# Exploring a minibinder's interface with a Ferrovibrio S4 domain protein

The target was an RNA-binding S4 domain-containing protein from Ferrovibrio: MTTETTILADLPQVSLQKSHLAEGVSLAELLVLAGLATNRDAARTLIARGETLIDDRQIDNAMERVRLAEGAIRLTAGAGQVMLHAV

The starting design was a 90-residue minibinder: SNFNFGGFSLEELESVERETVEIRRSRRPAEGLRELGRALAERMRENGQDASDLLRAVERGLRDEEARDRVLDAIFVAAASAAEKLERAQ

A model of the two together, with the target as the first chain:
């Protein structure tokens, strides 16, 4: 069995407005909005520990701007994962 | 865990974030932490700030892996928070 047998539709699904994501949202803020961290300091700690990915790319900069014009990305923070949708 | 990096430039703060990540990955993270702590304390003192709490936390991290993780977290979080404040002020 591989991780790809996990169906993405079974992950928690989170929607954010396209207008919110168009100019970019910092990774720390995004993790809070997605429910993967309780506050920005908790999000920064996850980033500091190398526990945050967008799809398969680890992000080490808490202020990295995340833009999503359409479609979805898989956000990972520690043991948590969600599919984030721009709507 | 409330380190004050006021007075650091954005470039310095981003370097601090990067260095904490690199130290955690390194073969000798205690040595990296010692060097980072020394550099941070020197920079804080140039800004007229007391570095005693930072240096005590660093010393604990030289001897204990869990304390090392905590001080690296605190340094990163303080740098990232300070950088965010600078970007909002621009």
């Amino acid at each position: 069995m591989t991780t790809e047998t996990t169906i993405l539709a079974d992950l928690p699904q989170v929607s954010l407005q396209k207008s919110h994501l168009a100019e970019g949202v910092s990774l720390a803020e995004l993790l809070v909005l997605a429910g993967l961290a309780t506050n920005r300091d908790a999000a920064r700690t996850l980033i500091a520990r190398g526990e945050t990915l967008i799809d398969d790319r680890q992000i080490d900069n808490a202020m990295e701007r995340v833009r999503l014009a359409e479609g979805a990305i898989r956000l990972t923070a520690g043991a948590g994962q969600v599919m984030l949708h721009a709507v | 865990s409330n380190f004050n990096f006021g007075g650091f430039s954005l470039e310095e703060l981003e370097s601090v974030e990067r260095e904490t990540v690199e130290i955690r990955r390194s073969r000798r993270p205690a040595e990296g932490l010692r060097e980072l702590g020394r550099a941070l304390a020197e920079r804080m003192r140039e800004n007229g700030q007391d570095a005693s709490d930072l240096l005590r936390a660093v010393e604990r991290g030289l001897r204990d892996e869990e304390a090392r993780d905590r001080v690296l977290d605190a340094i990163f979080v303080a740098a990232a928070s300070a950088a965010e404040k600078l970007e909002r002020a621009q």

The site combined an arginine-rich helical stretch of the target, including R40, R44, A48 and R49, with a loop carrying D60, N61, A62 and M63. The binder faced it with helices 1 and 4.

All structures and binding outcomes here were computed, not measured. Each candidate was compared with its parent, the best design up to that point.

## R25Y

Binder R25, in helix 1, formed a salt bridge with target D60. In the computational screen, replacing it with tyrosine was predicted to weaken binding. The candidate had no reliable pose, but losing the charge pair was a plausible cause.

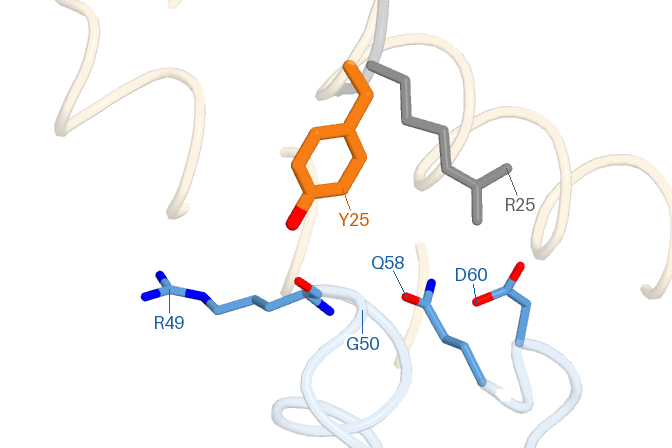
R25Y overlaid on the parent's pose, with the old side chain gray, the new one orange, and target R49, G50, Q58 and D60 blue. These views use one predicted model apiece and draw its polar contacts as dashes; the text counts only contacts that most of the models share.

## S81E

Binder S81, in helix 4, only grazed target R44. The predicted verdict on glutamate here was neutral. E81 also just brushed R44, forming no salt bridge, and binder V77 lost its contact with target D41. The parent was kept.

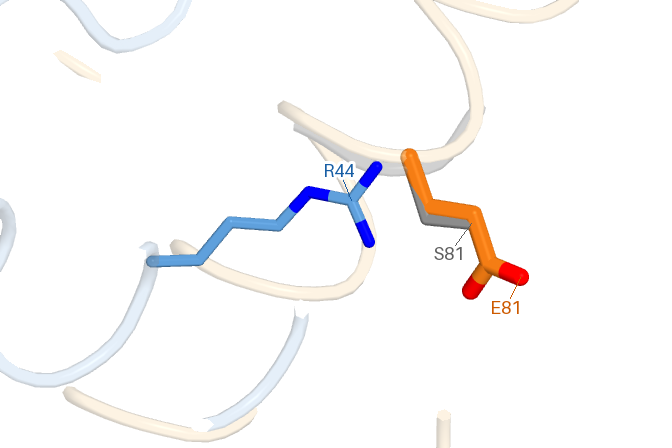
S81E beside target R44.

## V21D

Binder V21, in helix 1, rested against target D60. According to the prediction, aspartate made the binder worse at holding the target. No dependable pose emerged, though a negative charge beside D60 would probably be repelled.

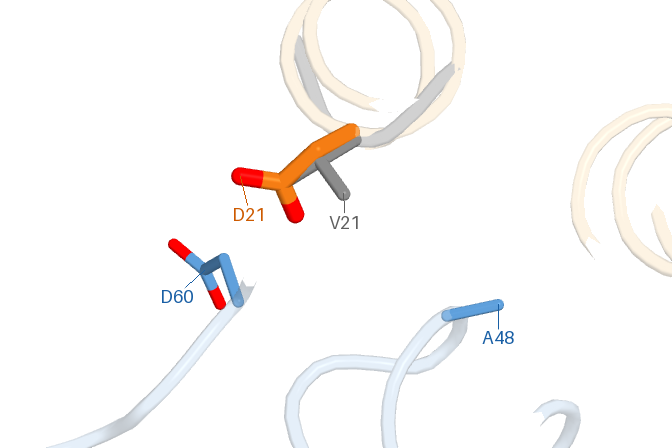
V21D overlaid on the parent's pose, with target A48 and D60.

## F76L

Binder F76, in helix 4, lay against target R44, I47, A48 and A62, spanning helix and loop. The leucine candidate was predicted to be a weaker binder. Its placement was uncertain, but the smaller side chain likely could not fill the ring's space.

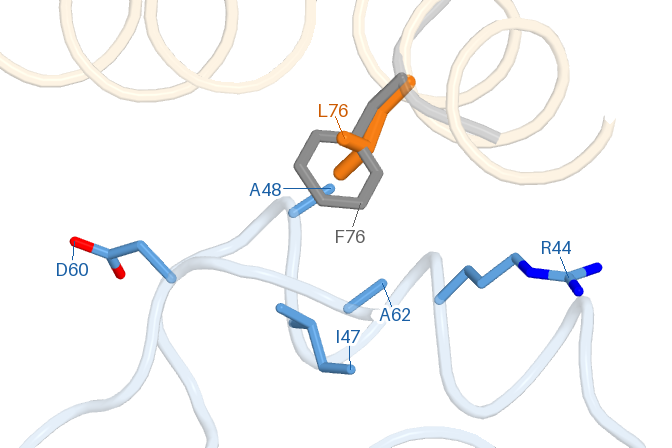
F76L overlaid on the parent's pose, with target R44, I47, A48, D60 and A62.

## R24M

Binder R24, in helix 1, sat near another positive charge, target R49. The computed outcome of substituting methionine was a less stable complex, with no trustworthy pose. Removing a repulsion might have been expected to help, so the contacts did not explain this result.

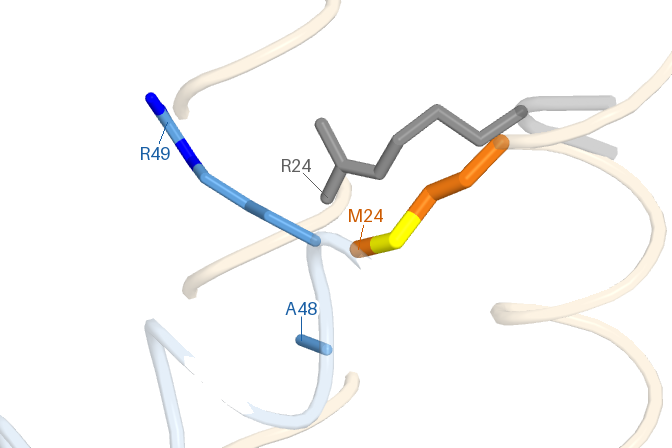
R24M overlaid on the parent's pose, with target A48 and R49.

## D73L

Binder D73, in helix 4, leaned on target R49 and formed a salt bridge with it. The D73L candidate was predicted to bind worse and could not be placed with confidence. Leucine presumably left R49 without its charge partner.

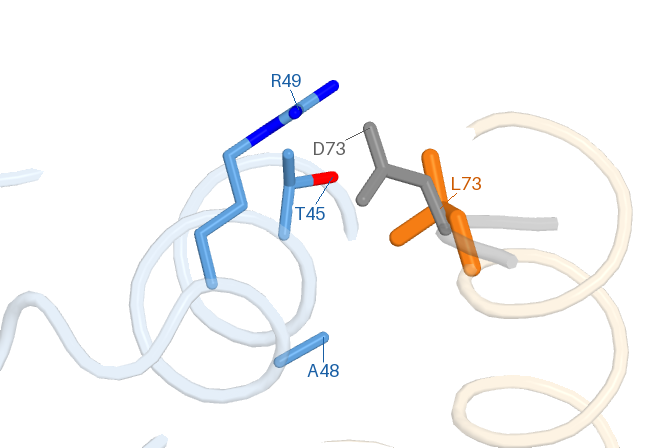
D73L with target T45, A48 and R49.

## E17M

Binder E17, in helix 1, made only glancing contact with target N61 and A62. In the screen, methionine was predicted to strengthen binding greatly.

M17 packed against both loop residues, and binder V21 gained contact with target A48, while binder V77 lost target D41. An uncharged side chain probably suited this loop better than a carboxylate, which is costly to strip of water. This candidate became the parent.

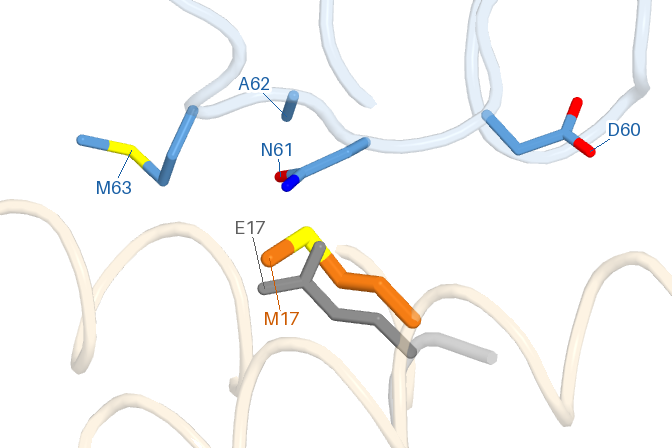
E17M with target D60, N61, A62 and M63.

## L10R

Binder L10, in helix 1, had no consistent contact with the target. The computed verdict on arginine was stabilizing. R10 only skimmed target M63, and binder A83 lost its packing on that residue, so the contacts offered little explanation. L10R was carried forward with E17M.

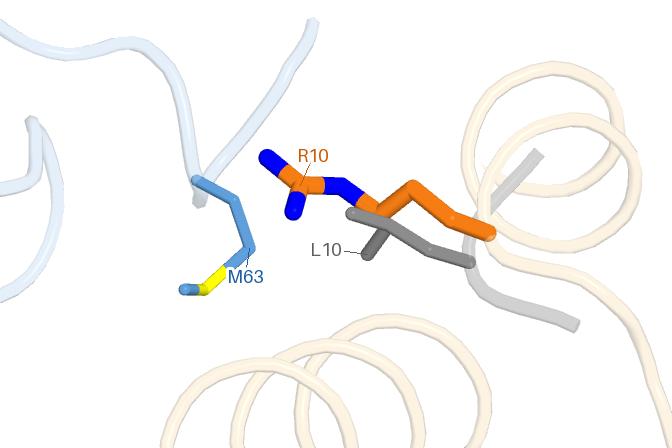
L10R near target M63.

## F76L in the E17M/L10R parent

Binder F76 still touched target R44, I47, A48 and A62. According to the prediction, leucine made this parent much worse at holding the target. Again no reliable pose emerged, suggesting that the helix 1 substitutions had not made the aromatic ring dispensable.

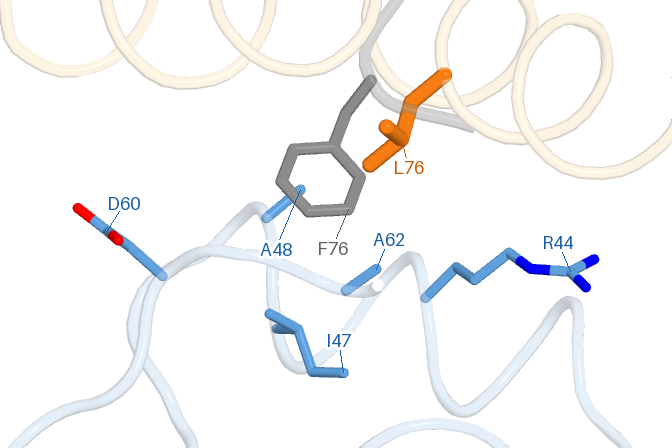
F76L with target R44, I47, A48, D60 and A62.

## D73E

Binder D73, salt-bridged to target R49, was lengthened by one carbon to glutamate. The candidate was predicted to be a weaker binder than its parent.

E73 kept the bridge and packed against R49. Binder R25 also paired with target D60, and binder R24 no longer sat near R49. These seemingly favorable changes did not account for the loss, but charge alone was evidently not enough.

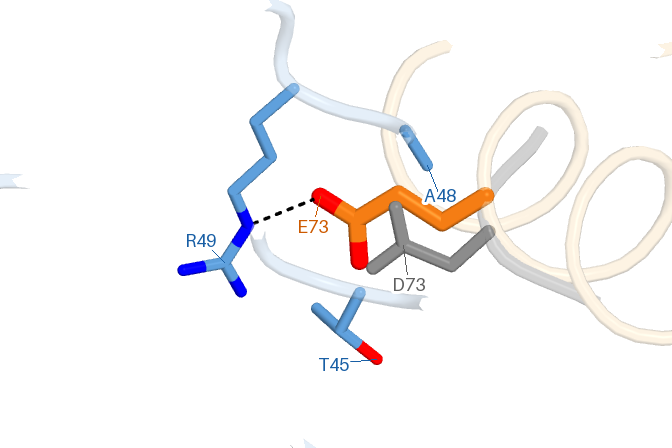
D73E with target T45, A48 and R49.

## A83L

Binder A83, in helix 4, lightly touched target M63. The modelled outcome of A83L was a strongly destabilized complex, with no dependable pose. There may have been too little room for leucine's branched side chain.

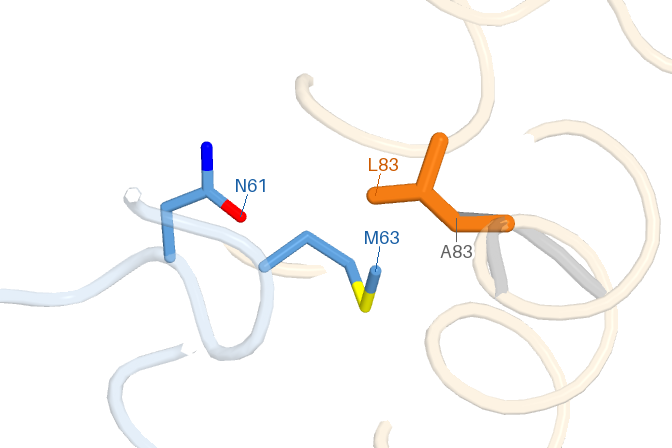
A83L overlaid on the parent's pose, with target N61 and M63.

## R10T

Binder R10 had only marginal contact with target M63. The R10T candidate was predicted to bind about as well, although T10 made no lasting target contact. The earlier gain may therefore have come from replacing leucine with something polar, rather than from arginine specifically. The parent kept R10.

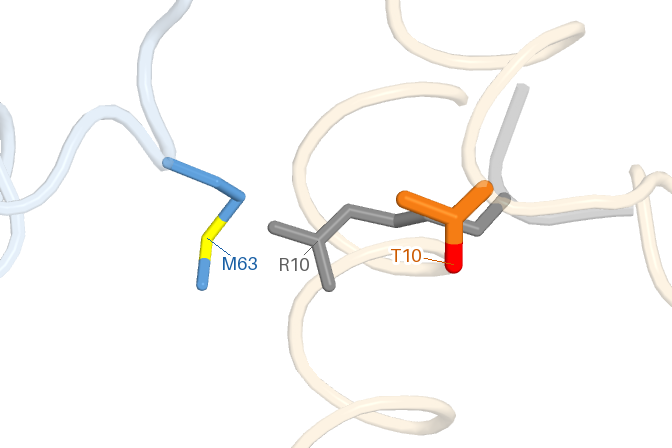
R10T near target M63.

## E84Y

Binder E84, in helix 4, formed salt bridges with target R40 and R44 and lay against M63. Tyrosine was predicted to weaken binding severely. The pose was uncertain, but a bulky, neutral ring probably could not replace a carboxylate shared between arginines.

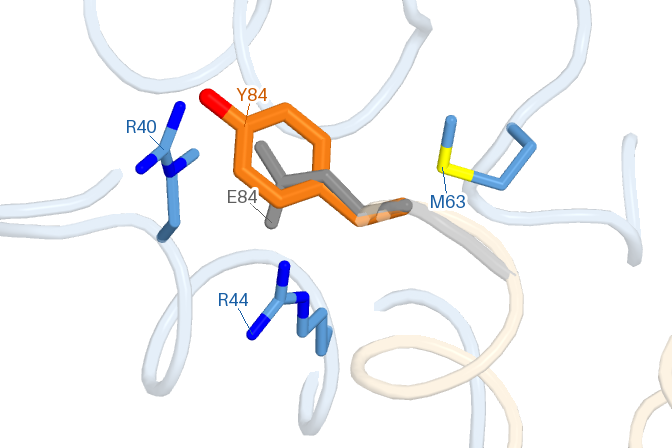
E84Y overlaid on the parent's pose, with target R40, R44 and M63.

## V21Y

Binder V21 now nestled against target A48 and D60. The computed verdict on tyrosine was strongly destabilizing.

Y21 touched target G50, Q58 and D60 and hydrogen-bonded to Q58, but no longer packed against A48. Binder E14 also lost its hydrogen bond and packing with target N61. The large ring may have disturbed the fit of helix 1, costing more than its new contacts returned.

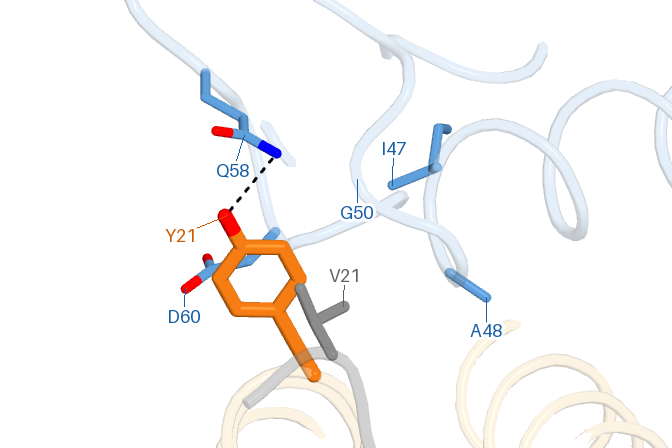
V21Y with target I47, A48, G50, Q58 and D60.

## M17H

Binder M17 lay against target N61 and A62. According to the prediction, histidine left the binder about equally able to hold the target.

H17 hydrogen-bonded to N61 and the A62 backbone and touched M63. Among other shifts, binder E14 moved from target N61 to M63, binder R25 paired with target D60, and binder V21 lost target A48. Gains and losses apparently balanced, and M17 stayed.

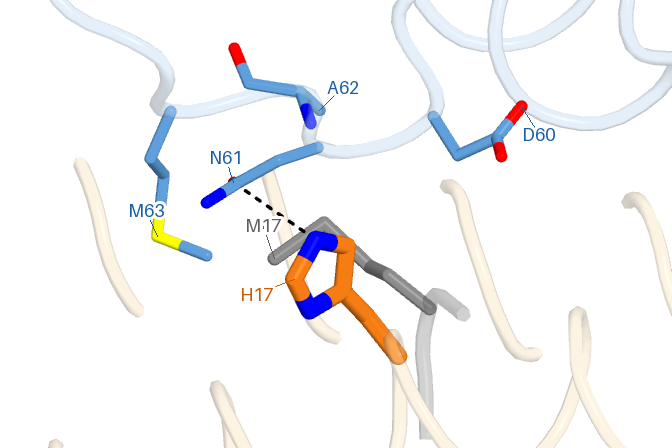
M17H with target D60, N61, A62 and M63.

## F76Y

This substitution added a hydroxyl to binder F76, the ring contacting target R44, I47, A48 and A62. The candidate was predicted to be a far stronger binder than its parent.

Y76 kept all that packing except I47 and hydrogen-bonded to the backbone of target D60 and A62. Binder V77 and A83 regained packing on target D41 and M63, respectively, while binder E14 and M17 lost contacts with target N61. The hydroxyl likely fastened the ring to the loop while preserving its aromatic bulk. This candidate became the parent.

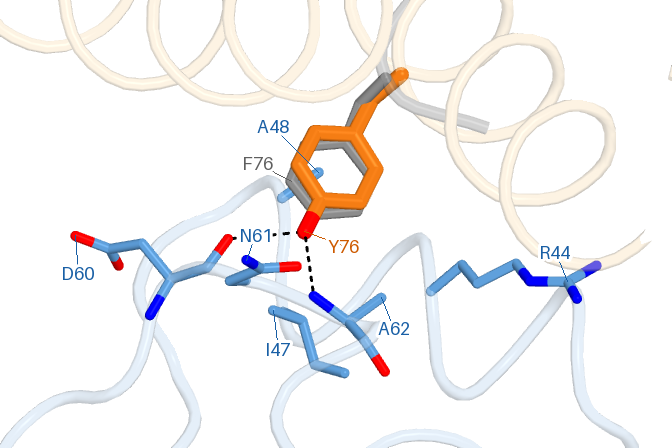
F76Y with target R44, I47, A48, D60, N61 and A62.

## V21E

Binder V21 still rested on target A48 and D60. The V21E candidate was predicted to bind much worse and had no reliable pose. As with aspartate, the likely problem was trading compact, nonpolar packing for a negative charge beside D60.

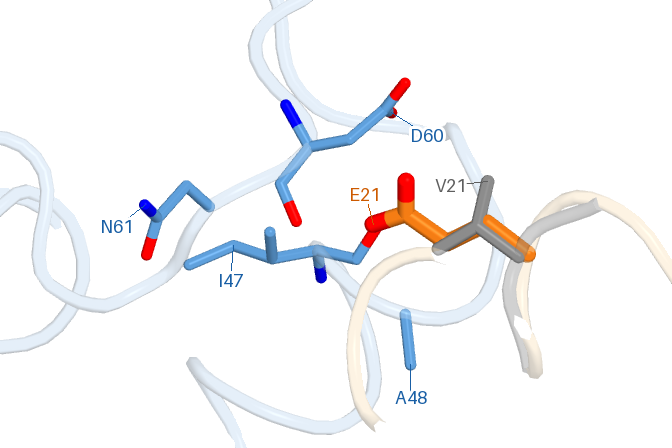
V21E overlaid on the parent's pose, with target I47, A48, D60 and N61.

## The final design: L10R/E17M/F76Y

The best design had a confidently modelled interface and was predicted to bind far better than the starting design.

Its sequence was: SNFNFGGFSREELESVMRETVEIRRSRRPAEGLRELGRALAERMRENGQDASDLLRAVERGLRDEEARDRVLDAIYVAAASAAEKLERAQ

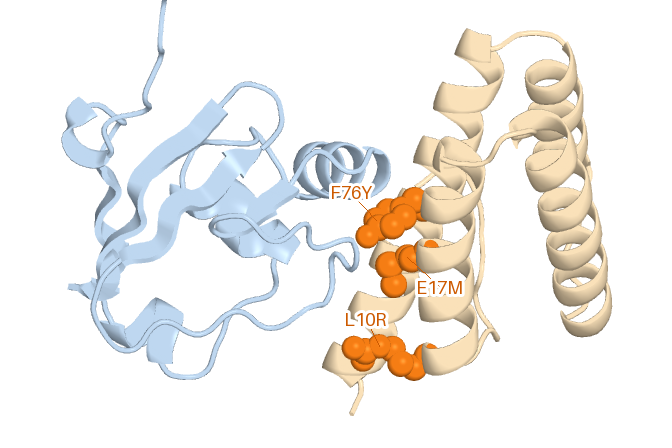
The final complex, with the target pale blue, the binder pale orange and the substituted side chains as orange spheres.

## What this target wants from a binder

The predictions favored an aromatic anchor at binder position 76, best of all tyrosine, which packed against the target's helix and hydrogen-bonded to its loop backbone. Acidic residues flanked it: binder D73 for target R49, and binder E84 for target R40 and R44. Binder V77, A80 and E87 added contacts but were never varied.

On helix 1, the predictions favored compact, nonpolar valine at 21, arginine at 25 opposite target D60, and, for unclear reasons, arginine at 24. Methionine and histidine served similarly in place of glutamate at 17, while the peripheral position 10 accepted either polar residue tried.

They argued against acids or tyrosine at 21, leucine at 76 or 83, neutral replacements at 24, 25, 73 or 84, and even a longer acid at 73. Overall, they favored matching the target's charges with side chains of the size each position could accommodate.